Researcher: The target is ParE, a bacterial plasmid stabilization protein. The site is a mostly helical surface mixing hydrophobic and charged side chains, and the binder is a nanobody, numbered sequentially along its chain.

The target sequence is: MAGNDAPSPATFLLTRNAALDLRRIHARSRREWGDDVADRYLADLYATMADAAVNPEKGRLRQHRSTPFLMVSARQHYVIYDLVPEGIAVLTVQHQVRDIETLIAELTPAFHAEVERLKRKA

The starting nanobody is: QVQLVESGGGLVQAGGTLKLSCAASGSISFNLLVAWYRQAPGKQRELVASILSGDYTDYADSVKGRFTISKDNAENTLYLRMNSLKPEDTAVYYCKALQVTRYGRNSYWGQGTQVTVSS

The two are predicted to dock like this:
């Protein structure tokens, strides 16, 4: 089709904290189950983040001290994210056995400041 | 077919520098995790350096400050620049890529390139 009106593909951006979470998850998985299982698990987390970028409203809306965020399940983890114009910014990735209240208490306005910085970087 | 090919290994004196390259052929893309691993004789394969999702680099403590991982998306090539080489860096170095496409999730390893550092 002619023209440049097609929307850009939605993307996800990782905060530094989220990238560290993914590396820790992958390293633990490699130790416990080997490279093949760990690679598949990381790819599944990545695929869930990519899907959330395209369909961000599928996430469950949650709130901590008036700070909203979105959450989706990915394998045995939750992906915690916020919206940005190009898709989503992933704030953290946490194991589902974590108590939701504890998980929410760890999210702070500092995560939102990082999201704004990533939006300028993107 | 679809493969990763390492090059740039060789024999070098301690304190020297080498630059390893890993060229991806076919439809391999470096969109999730790319990494260099190494395996010395009689030891387990270990992670040396990695790039996660194009931006986030990580290094083994033993190489931090001496080695630099980078990639060139236009040439579809991963690099490892190794400075201040030590005899304990002697190993076969392997390139690894983990990618996600619409067809699935794929993990690839190269065949390895030998690095030998003499004292």

Modeller: Every structure and outcome here is a prediction, with no binding measurements behind it. At the start, the nanobody's CDR1 lies against target L42, A43 and Y46, CDR2 runs from L14 to R23, and CDR3 reaches the acidic D39 and D44.

Researcher: Where is the L32I variant predicted to stand relative to the starting design?

Modeller: About level, so the start remains the best design so far. In CDR1, leucine touches target L42, A43 and Y46, while isoleucine keeps only Y46. Binder N31 and Y56 lose hydrogen bonds, but binder L33, Y37 and L52 pick up packing, which may compensate.

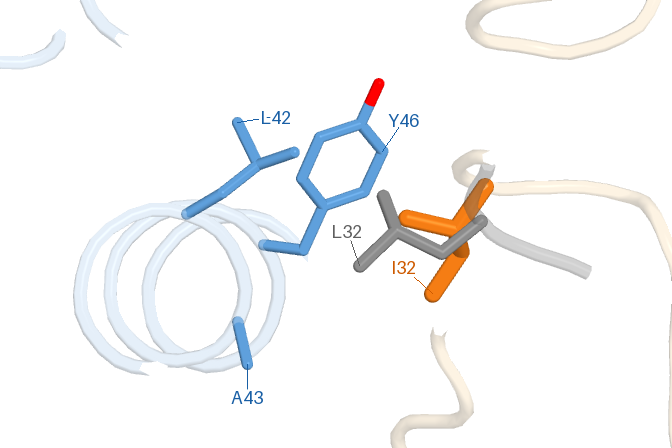
L32I beside target L42, A43 and Y46, with the old side chain gray, the new one orange and target residues blue. Dashes in these pictures mark polar contacts in a single prediction; the discussion ignores those that don't recur across predictions.

Researcher: What happens to predicted binding with Y56Q?

Modeller: It deteriorates sharply, and no reliable pose emerges. This CDR2 tyrosine lies along target L14, T15, R16 and A19 and hydrogen-bonds to the L14 backbone. Flexible, polar glutamine may be a poor substitute for that packing.

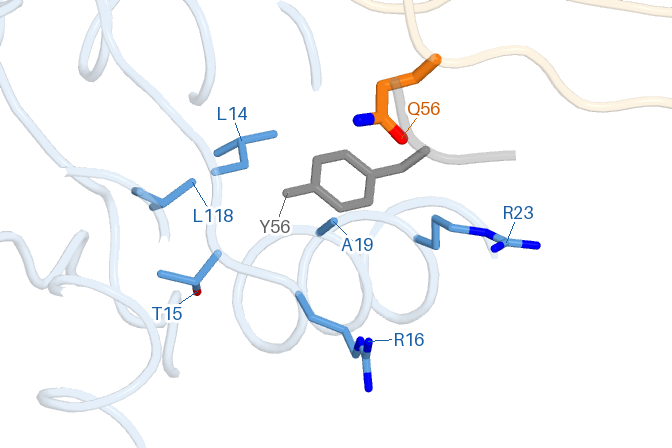
Y56Q with target L14, T15, R16, A19 and R23.

Researcher: Any predicted binding penalty from L98F?

Modeller: Yes, a large one, with the nanobody's placement left uncertain. This CDR3 leucine rests against target D39 and L42. Phenylalanine is also hydrophobic, but its rigid ring may be too bulky there.

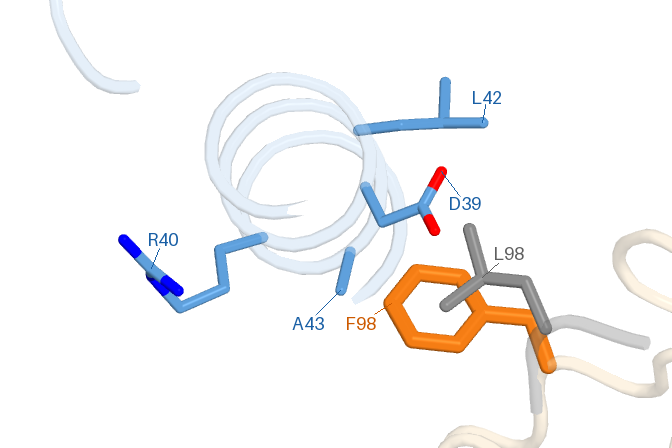
L98F with target D39, R40, L42 and A43.

Researcher: In the model, do L32V and Y103T together tighten or loosen the complex?

Modeller: They tighten it, and this becomes the best design so far. Valine keeps only target Y46, and position 103 in CDR3 makes no lasting contact before or after. Binder N31 loses its hydrogen bond to Y46, but S53 forms one and L52 packs there, while L33 reaches target L42. The smaller valine may let its neighbours settle, though the two edits' effects can't be separated.

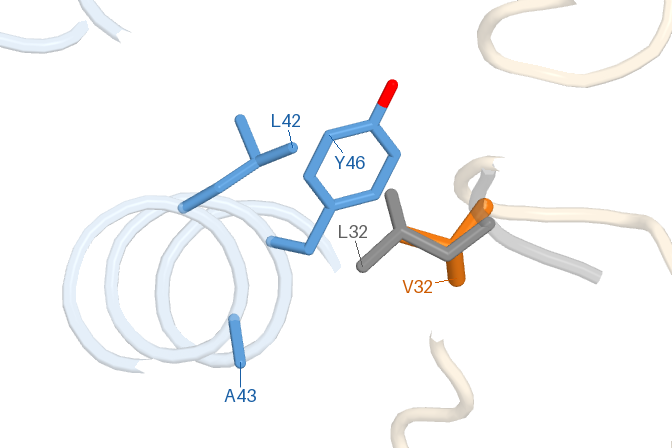
L32V with target L42, A43 and Y46.

Researcher: Where does V32I stand against that new best?

Modeller: Behind it in predicted binding. Both side chains touch target Y46, so the contacts don't explain the drop. Isoleucine's extra carbon may be slightly more than this spot comfortably holds.

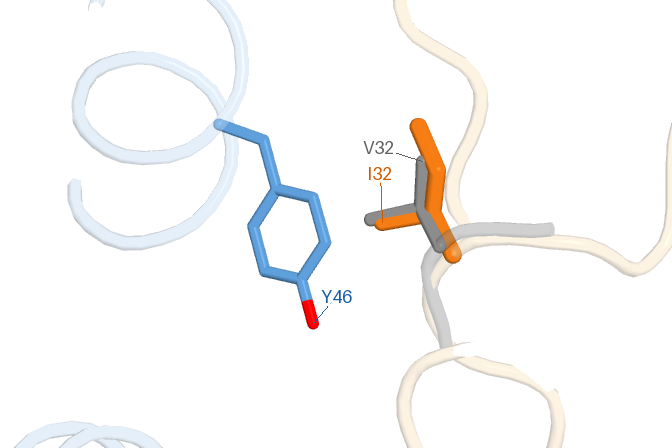
V32I with target Y46.

Researcher: What is expected to happen to binding with Y56E?

Modeller: It probably deteriorates. Glutamate gives up tyrosine's hydrogen bond to target L14 and its packing on R16, and lies against A19 and L20 with no salt bridge to offset its charge. Binder L52 also loses target Y46, and binder L98 loses A43.

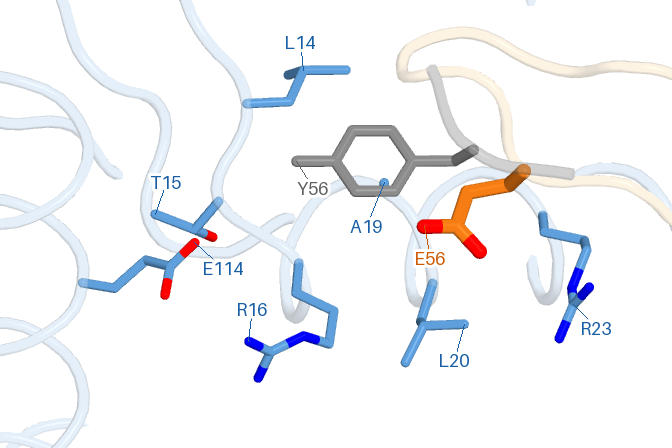
Y56E with target L14, R16, A19, L20 and R23.

Researcher: Any penalty from L98F now that V32 and T103 are in place?

Modeller: Yes, a heavy predicted penalty, and no dependable pose. Leucine here fits against target D39, L42 and A43, and the earlier edits apparently make no room for a ring.

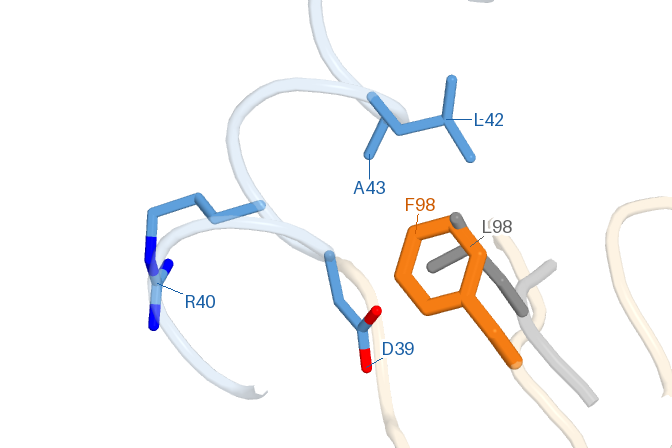
L98F with target D39, R40, L42 and A43.

Researcher: Does S107K tighten or loosen the modelled complex?

Modeller: It tightens it, and the lysine is carried forward. Serine in CDR3 offers a hydrogen bond to target D39, whereas the longer, positive lysine forms salt bridges with D35, D36 and D39. Binder K96 also reaches D35, although L98 loses target A43. Matching this acidic patch with positive charge is the likely benefit.

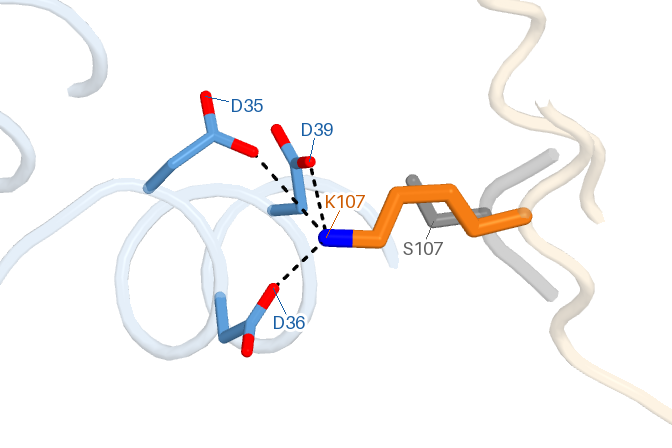
S107K with target D35, D36 and D39.

Researcher: Where does the variant with L52W and K107N stand against the best design so far?

Modeller: Far behind, by prediction. Tryptophan in CDR2 trades target A19 and Y46 for H26 and L42, keeping L22 and R23. Asparagine replaces lysine's salt bridges with a hydrogen bond to D39, and binder Y37 and K96 lose their polar links to D35. Lost charge plausibly hurts, but the added bulk could too.

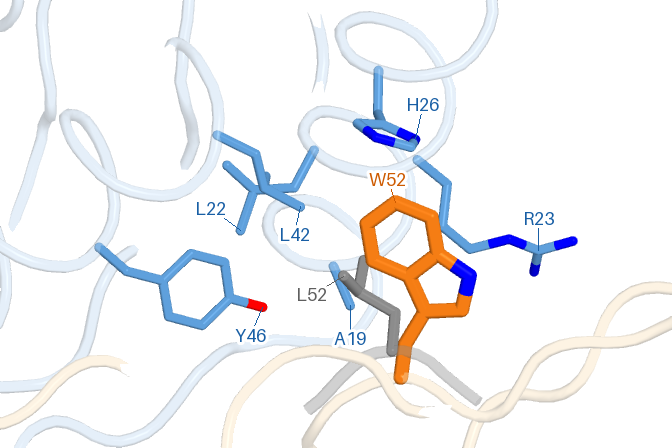
L52W with target A19, L22, R23, H26, L42 and Y46.

Researcher: What happens to modelled binding with Y56D?

Modeller: It probably stays level, so tyrosine is retained. Aspartate gives up packing on target R16 and A19 for a salt bridge and a backbone hydrogen bond to R23, which binder S50 also engages. Binder T57 loses its own bond to R23, and L33 and L52 lose some packing. The gains and losses seem to cancel.

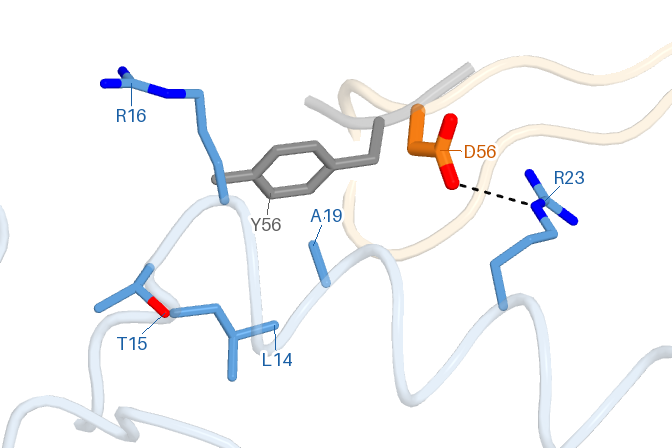
Y56D with target R16, A19 and R23.

Researcher: Any expected penalty from Y56R?

Modeller: Yes, a severe one, with no trustworthy pose. Tyrosine sits on target R16 and A19, close to R23. A long, positive side chain among those arginines may well be repelled.

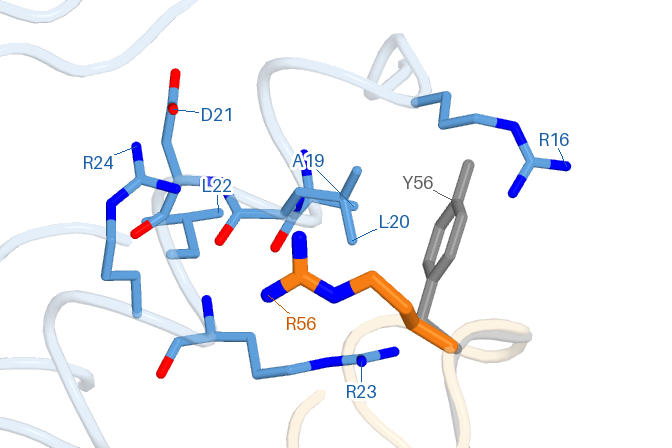
Y56R laid onto the earlier design's pose, with target R16, A19 and R23.

Researcher: With K107 present, does L98F tighten or loosen the predicted complex?

Modeller: It loosens it greatly, and the pose is again unresolved. The added salt bridges apparently can't make up for replacing leucine against target D39 and L42.

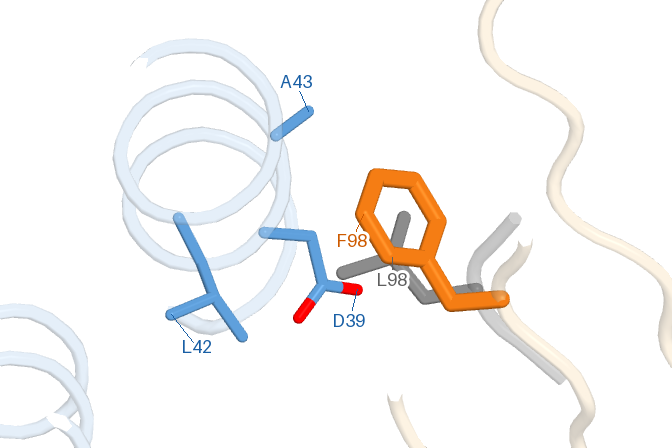
L98F with target D39, L42 and A43.

Researcher: Where do L98D and R105N together stand relative to the best design so far?

Modeller: They are predicted to fall far behind, without a convincing pose. Aspartate would put negative charge beside target D39 and remove hydrophobic packing on L42. In the same loop, binder R105 touches target A43 and forms a salt bridge with D44, which neutral asparagine cannot do. Either edit could be responsible.

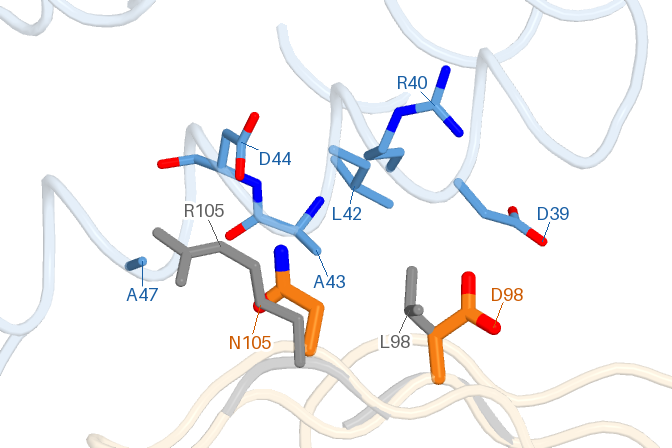
L98D and R105N laid onto the earlier design's pose, with target D39, L42, A43 and D44.

Researcher: What happens to predicted binding with Y56W and R105P?

Modeller: It probably deteriorates. Tryptophan touches target R16 and A19 just as tyrosine does, while proline keeps A43 but forfeits the D44 salt bridge. Binder L52 swaps target Y46 for L42, D58 leaves R23, and K96 loses D35. The missing salt bridges are a plausible cause, but neither edit is isolated.

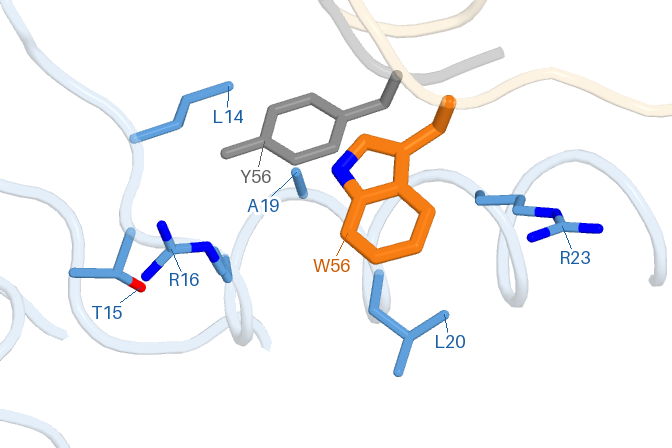
Y56W with target R16, A19 and R23.

Researcher: Any modelled penalty from L98F with K107V?

Modeller: Yes, a large one, and no settled pose. Valine cannot replace lysine's salt bridges to target D35, D36 and D39. But phenylalanine against D39 and L42 is already very damaging alone, so this says little about valine.

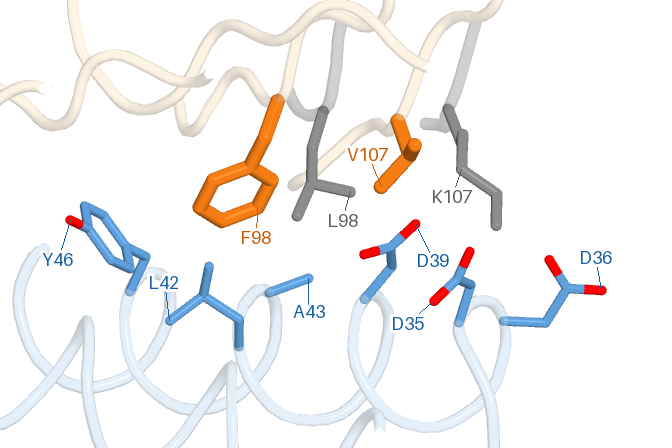
L98F and K107V with target D35, D36, D39, L42 and A43.

Researcher: In the model, does Y56T tighten or loosen the complex?

Modeller: It tightens it, giving a new best design so far. Threonine keeps target A19 and exchanges R16 for R23, and the pose shifts. Binder L33 and L52 reach target H26, and N31 packs against Y46. Meanwhile L52 leaves L22 and Y46, and S53 loses its hydrogen bond. A compact side chain may allow this reseating, which would fit aspartate being tolerated while the long, flexible replacements fare poorly.

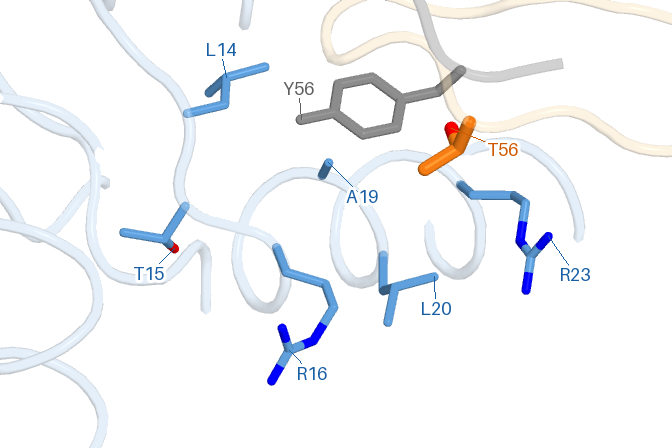
Y56T with target R16, A19 and R23.

Researcher: Where does G54S stand against that design?

Modeller: Far behind in predicted binding, and in a different pose. This CDR2 glycine only grazes target L14 and A19, and serine finds no consistent contact. The contacts explain little, but the loop may need a backbone shape that glycine adopts more easily.

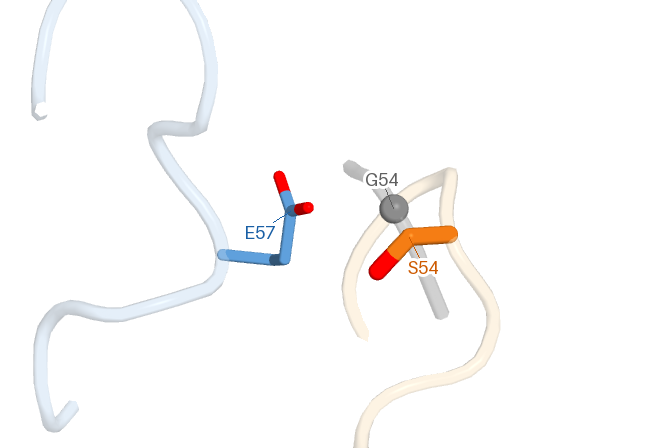
G54S, with the old binder laid onto the new pose and target E57 drawn.

Researcher: What happens to computed binding with L33I?

Modeller: It probably deteriorates. Isoleucine in CDR1 keeps leucine's contacts with target H26 and L42 and adds D39, while binder T56 gains target L20. Those additions don't explain the decline, though branching close to the backbone may worsen the fit.

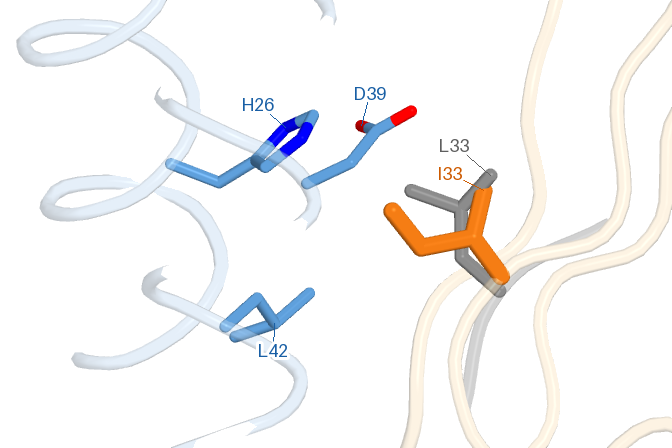
L33I with target H26, D39 and L42.

Researcher: Which design is the best overall?

Modeller: The one carrying L32V, Y56T, Y103T and S107K. It is predicted to bind far better than the start, and its interface is modelled with confidence.

Its sequence is: QVQLVESGGGLVQAGGTLKLSCAASGSISFNVLVAWYRQAPGKQRELVASILSGDTTDYADSVKGRFTISKDNAENTLYLRMNSLKPEDTAVYYCKALQVTRTGRNKYWGQGTQVTVSS

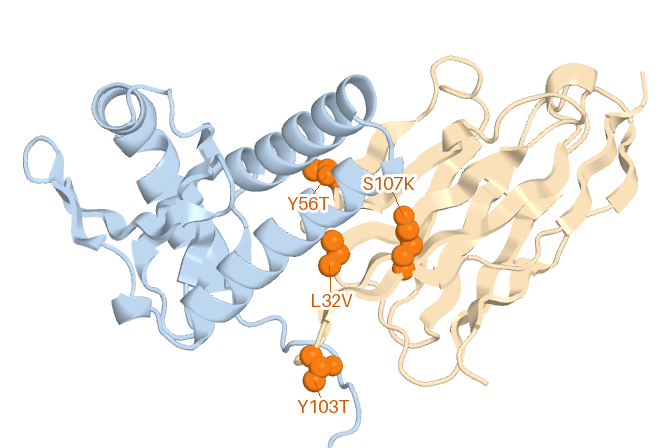
The whole final complex, with the target pale blue, the binder pale orange and side chains that differ from the start as orange spheres.

Researcher: So what does this target want from a binder?

Modeller: The predictions favor modestly sized hydrophobic side chains at the centre. Binder V32, L33, L52, L98 and V100 together cover target R23, H26, L42, A43, Y46 and A47, with N31 and S53 also against Y46. Valine is preferred to isoleucine at binder position 32, and leucine to isoleucine at 33.

Along the target's acidic edge, they favor long, positive side chains. Binder K107 pairs with target D36 and D39, K96 with D39, and R105 with D44, though only K107's benefit is isolated. From the framework, Y37 hydrogen-bonds to target D35 and L47 rests on R30.

In CDR2, they favor a compact threonine at 56 against target A19 and R23, next to T57's backbone bond to R23, and glycine kept at 54. They disfavor phenylalanine at 98 and glutamine, glutamate or arginine at 56. Every variant that removes the positive charge at 105 or 107 is also predicted to bind less well, although each carries a second edit.